Designing a minibinder against bacterial hydroxyacylglutathione hydrolase

A methionine on a loop of the target, bacterial hydroxyacylglutathione hydrolase, is the landmark of this site. Side chains from neighbouring strands of a 68-residue minibinder gather around it.

Target sequence: MAQTRTVKGACVPIEYLVLGMLQNNVYLISDGSATIVVDPSCKADDILGAANGSVDAIVLTHRHSDHVGAAKELRDKTGATVVASAVDAPIISGERKLPRDDTRFAPCPVDHVVNDGDVLKIGNMPWKVILTPGHTEGSMCLFIDSQFGTDIAAAPVLVSGDTLFCGSIGRTDFAGGDMGAMRRSLKRLAVLPDDTIVLPGHNDLTTIGAERKRVFAYYA

Starting binder: MEIKFPVEVISFPYDGEQIYVLYVAIWVDGKLVAYVEEEITKEEYEEVLNANDEEKRKLAIRIIAERL

Predicted starting complex, target first:
Amino acid sequence: MAQTRTVKGACVPIEYLVLGMLQNNVYLISDGSATIVVDPSCKADDILGAANGSVDAIVLTHRHSDHVGAAKELRDKTGATVVASAVDAPIISGERKLPRDDTRFAPCPVDHVVNDGDVLKIGNMPWKVILTPGHTEGSMCLFIDSQFGTDIAAAPVLVSGDTLFCGSIGRTDFAGGDMGAMRRSLKRLAVLPDDTIVLPGHNDLTTIGAERKRVFAYYA
Amino acid sequence: MEIKFPVEVISFPYDGEQIYVLYVAIWVDGKLVAYVEEEITKEEYEEVLNANDEEKRKLAIRIIAERL
């Protein structure tokens, strides 16, 4: 049975699992009234168990198989609203038929499509959508301001998918990848507060501040 | 040197067909050095599904090698 890890210091309660053969970070975010699962890679039953049997939304940062692999099954078991960017949603749902090399996962309906600058409110959590093309053309991040919650010392949170990692960035050489777009997207992220906790799709957590002398200095 | 070599298969319907996929990853000392997603036949899927972990790895190598 997979063990959750807790994100300390965040302005919203966050736990995560590391699942699958690519060791994906699957985030579980709850404000007590609603539960979000981010990028359910695989093992839908383990994810549902860690969410205490209830998922209100499934948020997909981008269309790659290791981020969407359990989305269909989890949606079927929970009735959760599946959320994706307008650019990646047709690929995730199977409405846009790609060569099989690009669609090696069970298609999942997308119930709610978001665009750059939208506020995605799930429960009482207002997530700002930041479209960050580069890894895929429809990659997105989600940002929640430190004003959320009652802990005055709590940090803002950025769900970064495969755009920003601890010390690196997502690859831009796959289908839909674009290094120029990635640089522009990173410039947009660089304006966030230094204490913002970054929740990447893979590897260790980081902060915006920690990346100023690394990723942002090198790429942005 | 620590090597991890997970192998999995899945199947799902897509556009009126049943699709079978092989996933293989190779990790050396905590670093991902190879990852493959390969569409496979139903027969290959059943072979891998029914194999123990050691045999899954041998089958995966053969299946991938046949497509190179």
């Amino acid at each position: 049975m997979a063990q959750t890890r807790t994100v300390k210091g965040a302005c919203v309660p966050i736990e995560y699992l590391v699942l699958g053969m690519l060791q994906n970070n699957v985030y579980l975010i709850s404000d007590g009234s609603a539960t979000i699962v981010v990028d359910p890679s695989c093992k839908a039953d383990d994810i549902l168990g860690a969410a205490n049997g209830s998922v209100d939304a499934i948020v997909l940062t981008h269309r790659h198989s290791d981020h969407v692999g359990a989305a269909k099954e989890l949606r079927d078991k929970t009735g959760a609203t599946v959320v994706a960017s307008a650019v990646d949603a047709p690929i995730i749902s199977g409405e846009r038929k790609l060569p099989r090399d690009d669609t090696r996962f069970a298609p999942c309906p997308v119930d709610h499509v978001v665009n750059d600058g939208d506020v995605l409110k799930i429960g009482n959590m207002p997530w700002k959508v930041i479209l960050t093309p580069g890894h895929t053309e429809g990659s997105m991040c989600l940002f929640i301001d430190s004003q959320f919650g009652t802990d005055i010392a709590a940090a803002p949170v950025l769900v970064s998918g495969d755009t920003l990692f601890c010390g690196s960035i997502g690859r831009t050489d796959f289908a839909g990848g674009d290094m120029g777009a990635m640089r522009r997207s990173l410039k947009r992220l660089a304006v966030l507060p230094d204490d913002t906790i970054v929740l990447p799709g893979h590897n260790d957590l980081t902060t915006i501040g920690a990346e100023r002398k690394r990723v942002f200095a090198y790429y942005a | 040197m620590e090597i991890k070599f997970p192998v999995e298969v899945i199947s799902f319907p897509y556009d009126g067909e049943q699709i079978y996929v092989l996933y293989v990853a190779i990790w050396v000392d905590g670093k991902l050095v190879a990852y493959v997603e390969e569409e496979i036949t139903k027969e290959e899927y059943e072979e891998v599904l029914n194999a123990n972990d050691e045999e899954k790895r041998k089958l995966a190598i053969r299946i991938i090698a046949e497509r190179l």

That methionine is M21. The binder's P6, E8, Y23, A25, W27 and Y35 surround it, while L32 rests against the target's adjacent L22. On another target loop, binder F12 lies along R104 through P107, and binder Y14 touches P107. Among the binder's acidic residues, D15 pairs with target K97, E17 and E39 pair with target R100, and E37 hydrogen bonds to target S65 and R104.

Every structure and every effect on binding described here is a computer prediction, not a measurement. Each variant is made from the running best and compared with it.

1. Q: What happens when the starting binder takes I19K and Y35L? A: The modelled interface deteriorates, and the variant cannot be placed reliably on the target. Binder I19 had rested against target R100, and Y35 against target M21 and L22. A lysine could repel the arginine, and a leucine offers less surface than an aromatic ring, but the mutations cannot be judged separately. The starting design remains the running best.

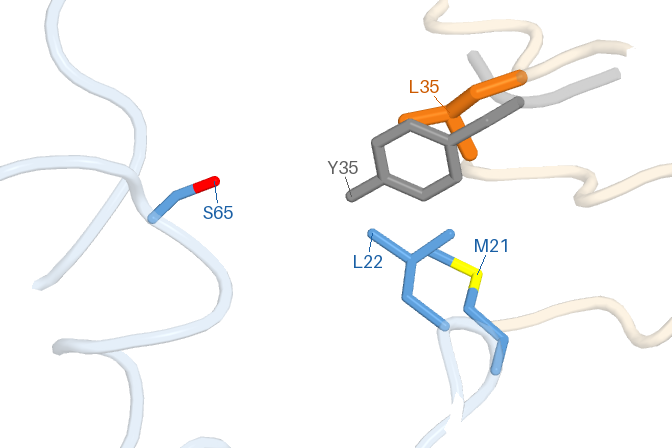
Binder mutation Y35L beside target M21, L22 and S65, with the old side chain in gray, the new one in orange and target residues in blue. The close-ups each come from a single predicted structure, whose polar contacts are dashed; the text goes by what most predictions agree on, which may be fewer bonds.

2. Q: How does Y14R fare on its own? A: It improves the modelled interface and gives a new running best. The arginine touches target P107, as the tyrosine did, while binder E17 and E39 lose their salt bridges to target R100. These contacts do not explain the gain, though they suggest that pairing with R100 is dispensable.

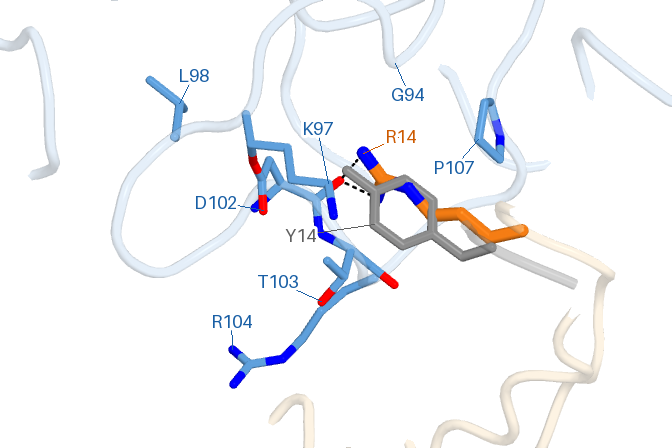
Binder mutation Y14R among target K97, T103, R104 and P107.

3. Q: What follows from R14V together with A25G? A: The modelled interface deteriorates sharply, and the variant is dropped. With no dependable placement, only the old contacts offer clues: binder R14 met target P107, and A25 met target M21. Valine has a much shorter reach than arginine, while glycine removes the methyl group facing M21 and tends to destabilize a strand. Either could contribute.

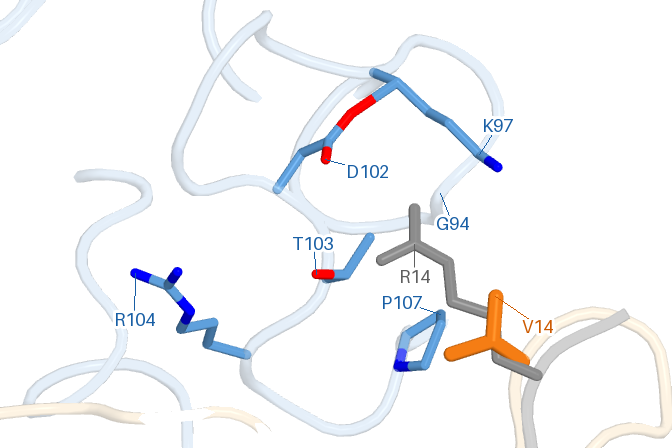
Binder mutation R14V, laid onto the earlier design's pose, near target K97, T103 and P107.

4. Q: Suppose the mutations are R14E and D15W? A: The modelled interface deteriorates, so neither is kept. Binder E14 loses target P107 and finds no consistent partner. W15 lies against target G94 and K97, but cannot form the aspartate's salt bridge to that lysine. The added bulk apparently fails to repay what the pair gives up.

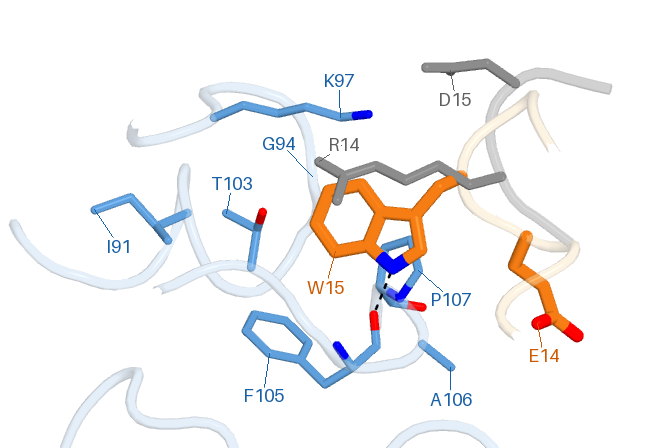
Binder mutations R14E and D15W with target G94, K97 and P107.

5. Q: What do A25I and E39L do together? A: They make the modelled interface deteriorate greatly, and the running best stands. The variant has no trustworthy docked arrangement. Binder A25 had sat against target M21, where a branched isoleucine may be too large. E39 had only grazed target R104, but leucine removes a negative charge near that arginine, so crowding is just one possible cause.

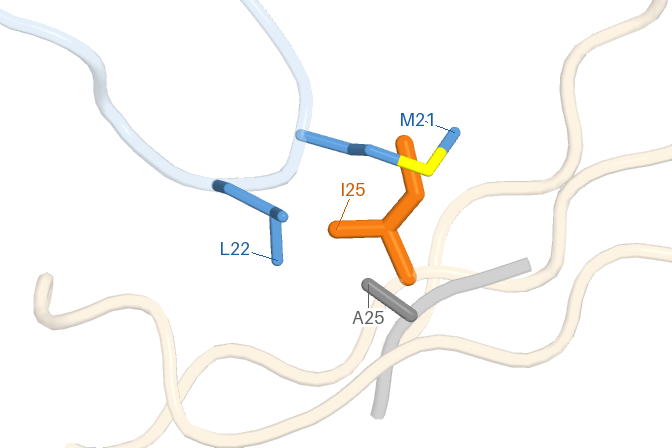
Binder mutation A25I, laid onto the earlier design's pose, beside target M21 and L22.

6. Q: What is the effect of E37S alone? A: The modelled interface is essentially unchanged, and the mutation is not adopted. Serine keeps the binder's backbone hydrogen bond to target R104 and trades packing against that residue for further hydrogen bonding. The glutamate's bond to target S65 disappears, but binder Y35 takes it over, while binder R14 slips off target P107. Gains and losses seem to cancel.

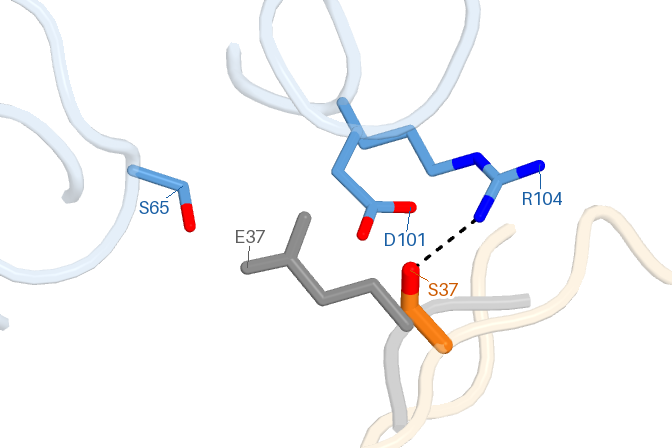
Binder mutation E37S with target S65, D101 and R104.

7. Q: How does the design respond to F12M and Y35S? A: The modelled interface deteriorates severely, and both are discarded. Binder F12 had covered target R104 through P107, and Y35 had covered target M21 and L22; the variant has no reliable position. Removing an aromatic ring from each patch plausibly costs too much packing, although the share of each is unknown.

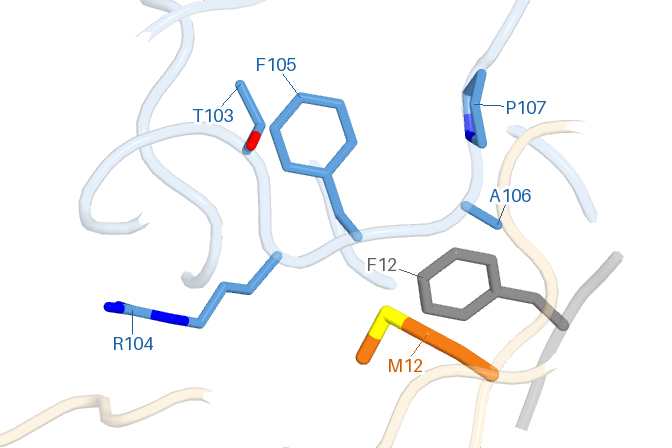
Binder mutation F12M along target T103 to P107.

8. Q: What about F12Y combined with E37S? A: The modelled interface improves, and both enter the running best. Binder Y12 keeps the ring's contacts with target R104 through P107 and adds a hydrogen bond to the backbone of F105. S37 behaves as before, with binder Y35 again reaching target S65, and binder R14 now bonds to the backbone of target T103. Since E37S alone was neutral, the gain points to the tyrosine hydroxyl, at least in the company of S37. Loops often leave backbone groups free for such a partner.

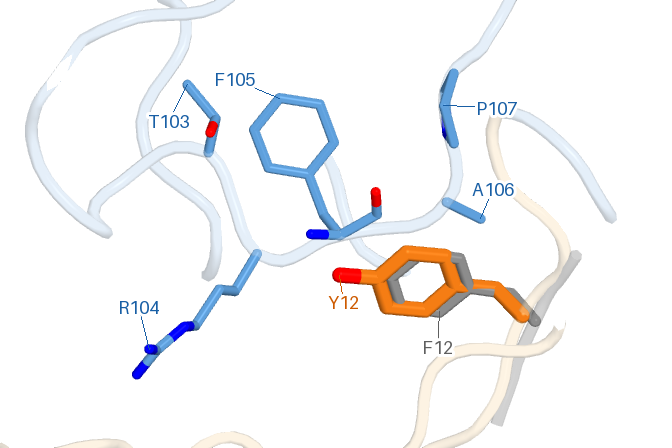
Binder mutation F12Y beside target R104, F105, A106 and P107.

9. Q: Where do P6E and Y12F lead? A: The modelled interface deteriorates, leaving the running best as it is. Binder F12 still lies along the loop but cannot bond to the backbone of target F105. E6 only brushes target M21, which the proline had pressed against, and binder Y35 loses target S65. Both the missing hydroxyl and a charge beside the nonpolar methionine are reasonable suspects.

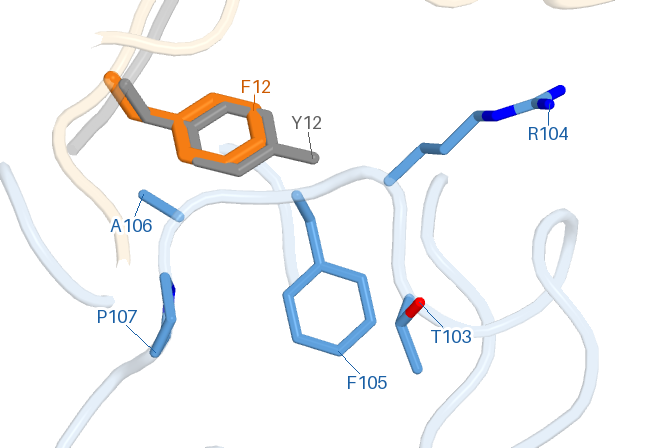
Binder mutation Y12F with target T103 to P107.

10. Q: What comes of P6L with R14F? A: The modelled interface deteriorates markedly, and the pair is set aside. Binder L6 preserves the contact with target M21. F14, however, turns to target R100, abandoning the arginine's contacts with K97, P107 and the T103 backbone. Binder I19 and E39 also engage R100, while Y12 and Y23 lose their bonds to the target backbone and Y12 leaves P107. This suggests that the binder meets the loop in a less favorable way.

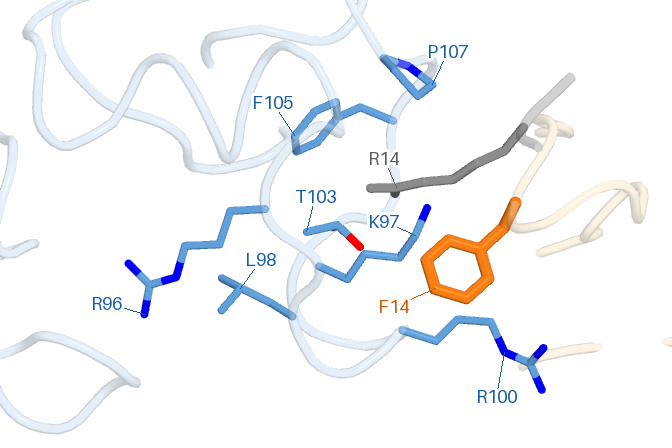
Binder mutation R14F among target K97, R100, T103 and P107.

11. Q: How do A25R and E38M turn out? A: The modelled interface deteriorates steeply, so neither goes forward. No credible complex emerges. Binder E38 had hardly reached target R104, whereas A25 lay directly against target M21. A long, charged arginine would plausibly fit badly there. Glycine, isoleucine and arginine at position 25 all accompany large losses, though always alongside another mutation.

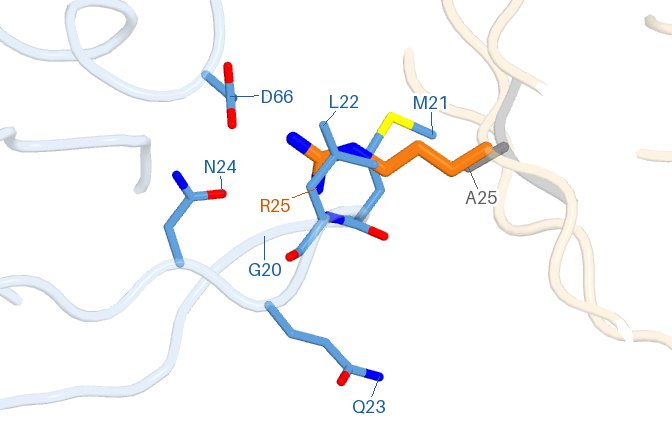
Binder mutation A25R, laid onto the earlier design's pose, near target M21, L22, Q23 and D66.

12. Q: What if Y12F is paired with D15Q? A: The modelled interface deteriorates, and Y12 and D15 stay. Phenylalanine again forfeits the bond to the backbone of target F105, and the neutral glutamine loses the salt bridge to target K97 without finding another lasting contact. Binder R14 also lets go of target T103 and P107, hinting that these neighbouring interactions support one another.

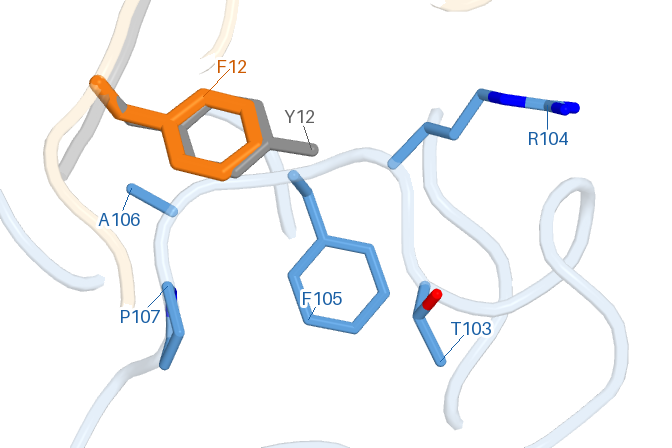
Binder mutation Y12F next to target R104, F105, A106 and P107.

13. Q: What does the single mutation Y35M do? A: The modelled interface deteriorates sharply, so the tyrosine is retained. Binder M35 still touches target L22 but loses M21 and the hydrogen bond to S65. Farther away, binder Y12 loses target P107 and its bond to F105. Being hydrophobic is evidently not enough at position 35: a broad, rigid ring may help set the binder's position against both loops.

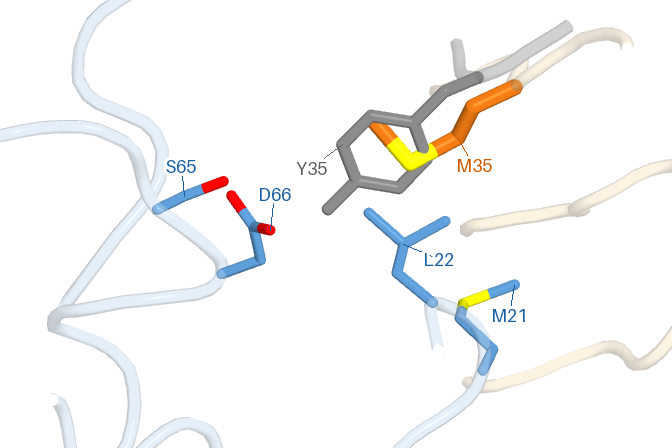
Binder mutation Y35M with target M21, L22, S65 and D66.

14. Q: What results from R14N plus E39D? A: The modelled interface deteriorates, and the running best holds. Binder N14 keeps target P107 but no longer reaches K97 or the T103 backbone, and binder Y35 loses target S65. Meanwhile, D39 forms salt bridges with target R100 and R104, binder Y12 bonds to R100, and S37 settles against R104. The new contacts apparently do not make up for those surrendered.

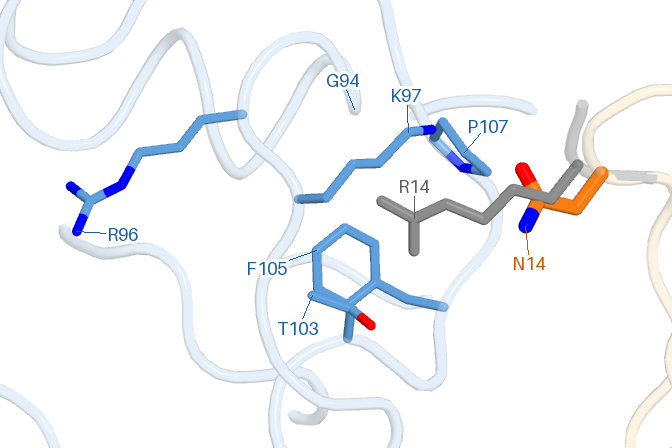
Binder mutation R14N near target K97, T103, F105 and P107.

15. Q: And if P6L accompanies E39D? A: The modelled interface improves, making this variant the running best. Binder L6 takes over the proline's contact with target M21. D39 forms a salt bridge with target R104, which the longer glutamate had only skimmed, and binder S37 closes against R104 too, although Y35 loses target S65. Neither mutation can take sole credit. Their success together does suggest that replacing R14 was the liability in variants 10 and 14.

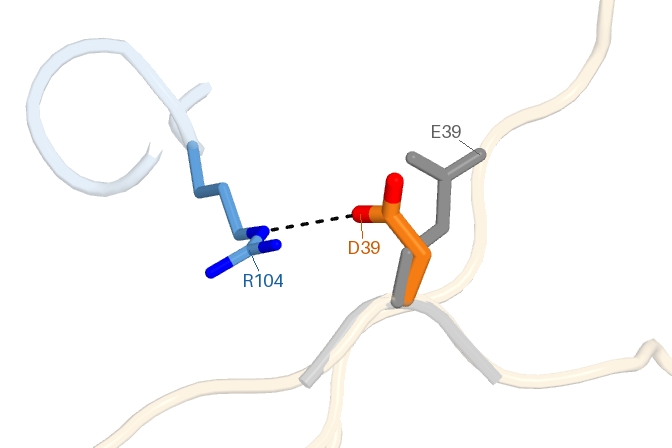
Binder mutation E39D beside target R104.

16. Q: How does the binder fare with Y12I and Y23Q? A: Its modelled interface deteriorates, and both tyrosines stay. Binder I12 touches target R104 through A106 but misses P107 and the bond to F105. The binder's new glutamine keeps target M21 but drops the bond to the R104 backbone. Binder P13 gains contact with target A106, and R14 bonds to the F105 backbone, yet these seem poor substitutes for rings that both pack and hydrogen bond.

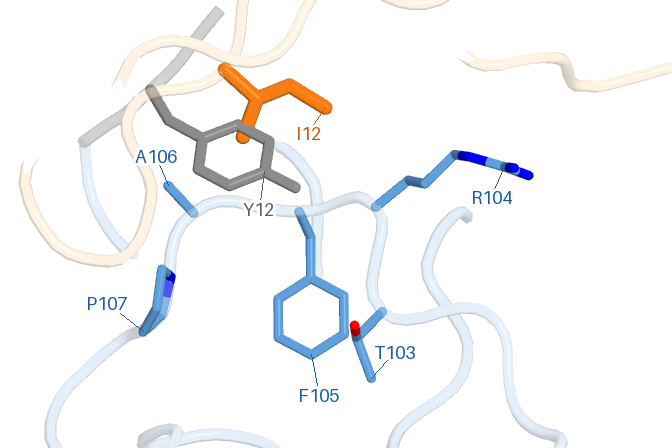
Binder mutation Y12I along target T103 to P107.

17. Q: What is the outcome of P13S and E38Q? A: The modelled interface holds about steady, and the running best is not replaced. Before and after, binder position 13 only grazes target P107, and position 38 only grazes target R104. Binder R14 gains a bond to the backbone of target F105 without evident benefit. These peripheral positions appear to tolerate modest changes.

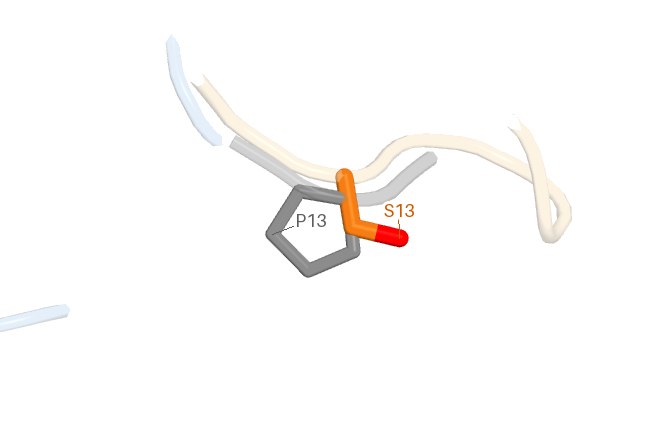
Binder mutation P13S, with no target residue close enough to be drawn.

18. Q: What happens with E8N and Y12M? A: The modelled interface deteriorates greatly, and the variant, which finds no reliable placement, is dropped. Binder E8 had leaned on target M21, and the shorter asparagine may not reach it. Methionine lacks the ring and hydroxyl that Y12 presented to target R104 through P107. The result echoes variant 7, but neither case isolates position 12.

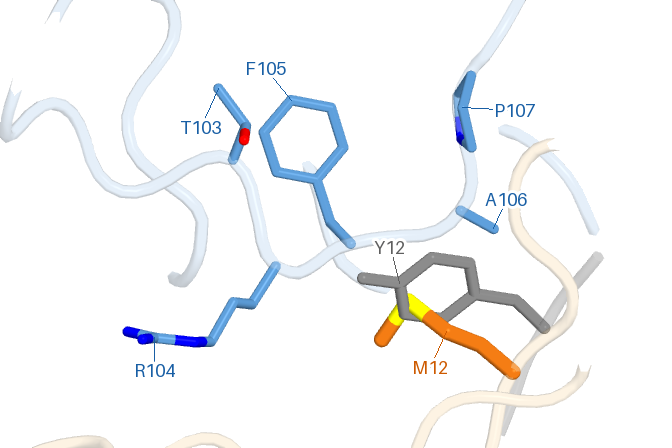
Binder mutation Y12M beside target R104, F105, A106 and P107.

The overall best is variant 15, which carries P6L, F12Y, Y14R, E37S and E39D. Its modelled interface is far better than that of the starting design and is predicted with confidence.

Final binder: MEIKFLVEVISYPRDGEQIYVLYVAIWVDGKLVAYVSEDITKEEYEEVLNANDEEKRKLAIRIIAERL

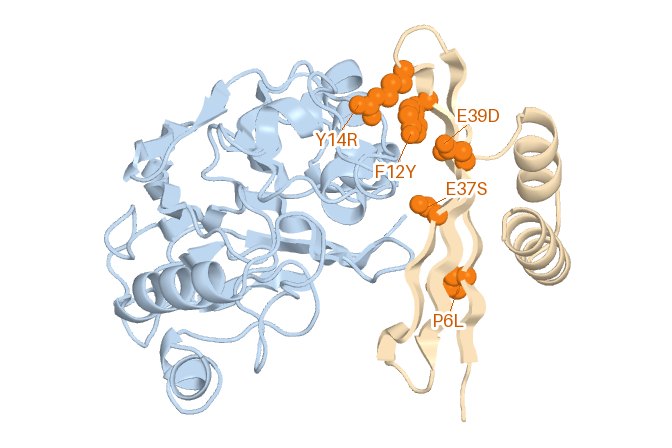
The whole final complex, with the target in pale blue, the binder in pale orange and the side chains that differ from the start as orange spheres.

Around target M21 and L22, the predictions favor a close, largely nonpolar enclosure. Tyrosine at binder position 35 has the most direct support, even though its bond to target S65 is dispensable. A small alanine appears to suit position 25, and leucine or proline fits at 6. Binder Y23 and W27 add rings that also bond to the target backbone, though W27, like L32, was never varied.

Along the target loop from K97 to P107, the predictions favor tyrosine at binder position 12 and arginine at 14, each combining packing with a hydrogen bond to the target backbone. Aspartates at binder positions 15 and 39 complement target K97 and R104, and either serine or glutamate serves at 37.

The changes to avoid, mostly inferred from paired mutations, are removing the binder's rings at 12, 23 or 35, shrinking or enlarging A25, and giving up R14 or D15. Extra contact with target R100 is not worth pursuing at the expense of the bonds to that loop's backbone.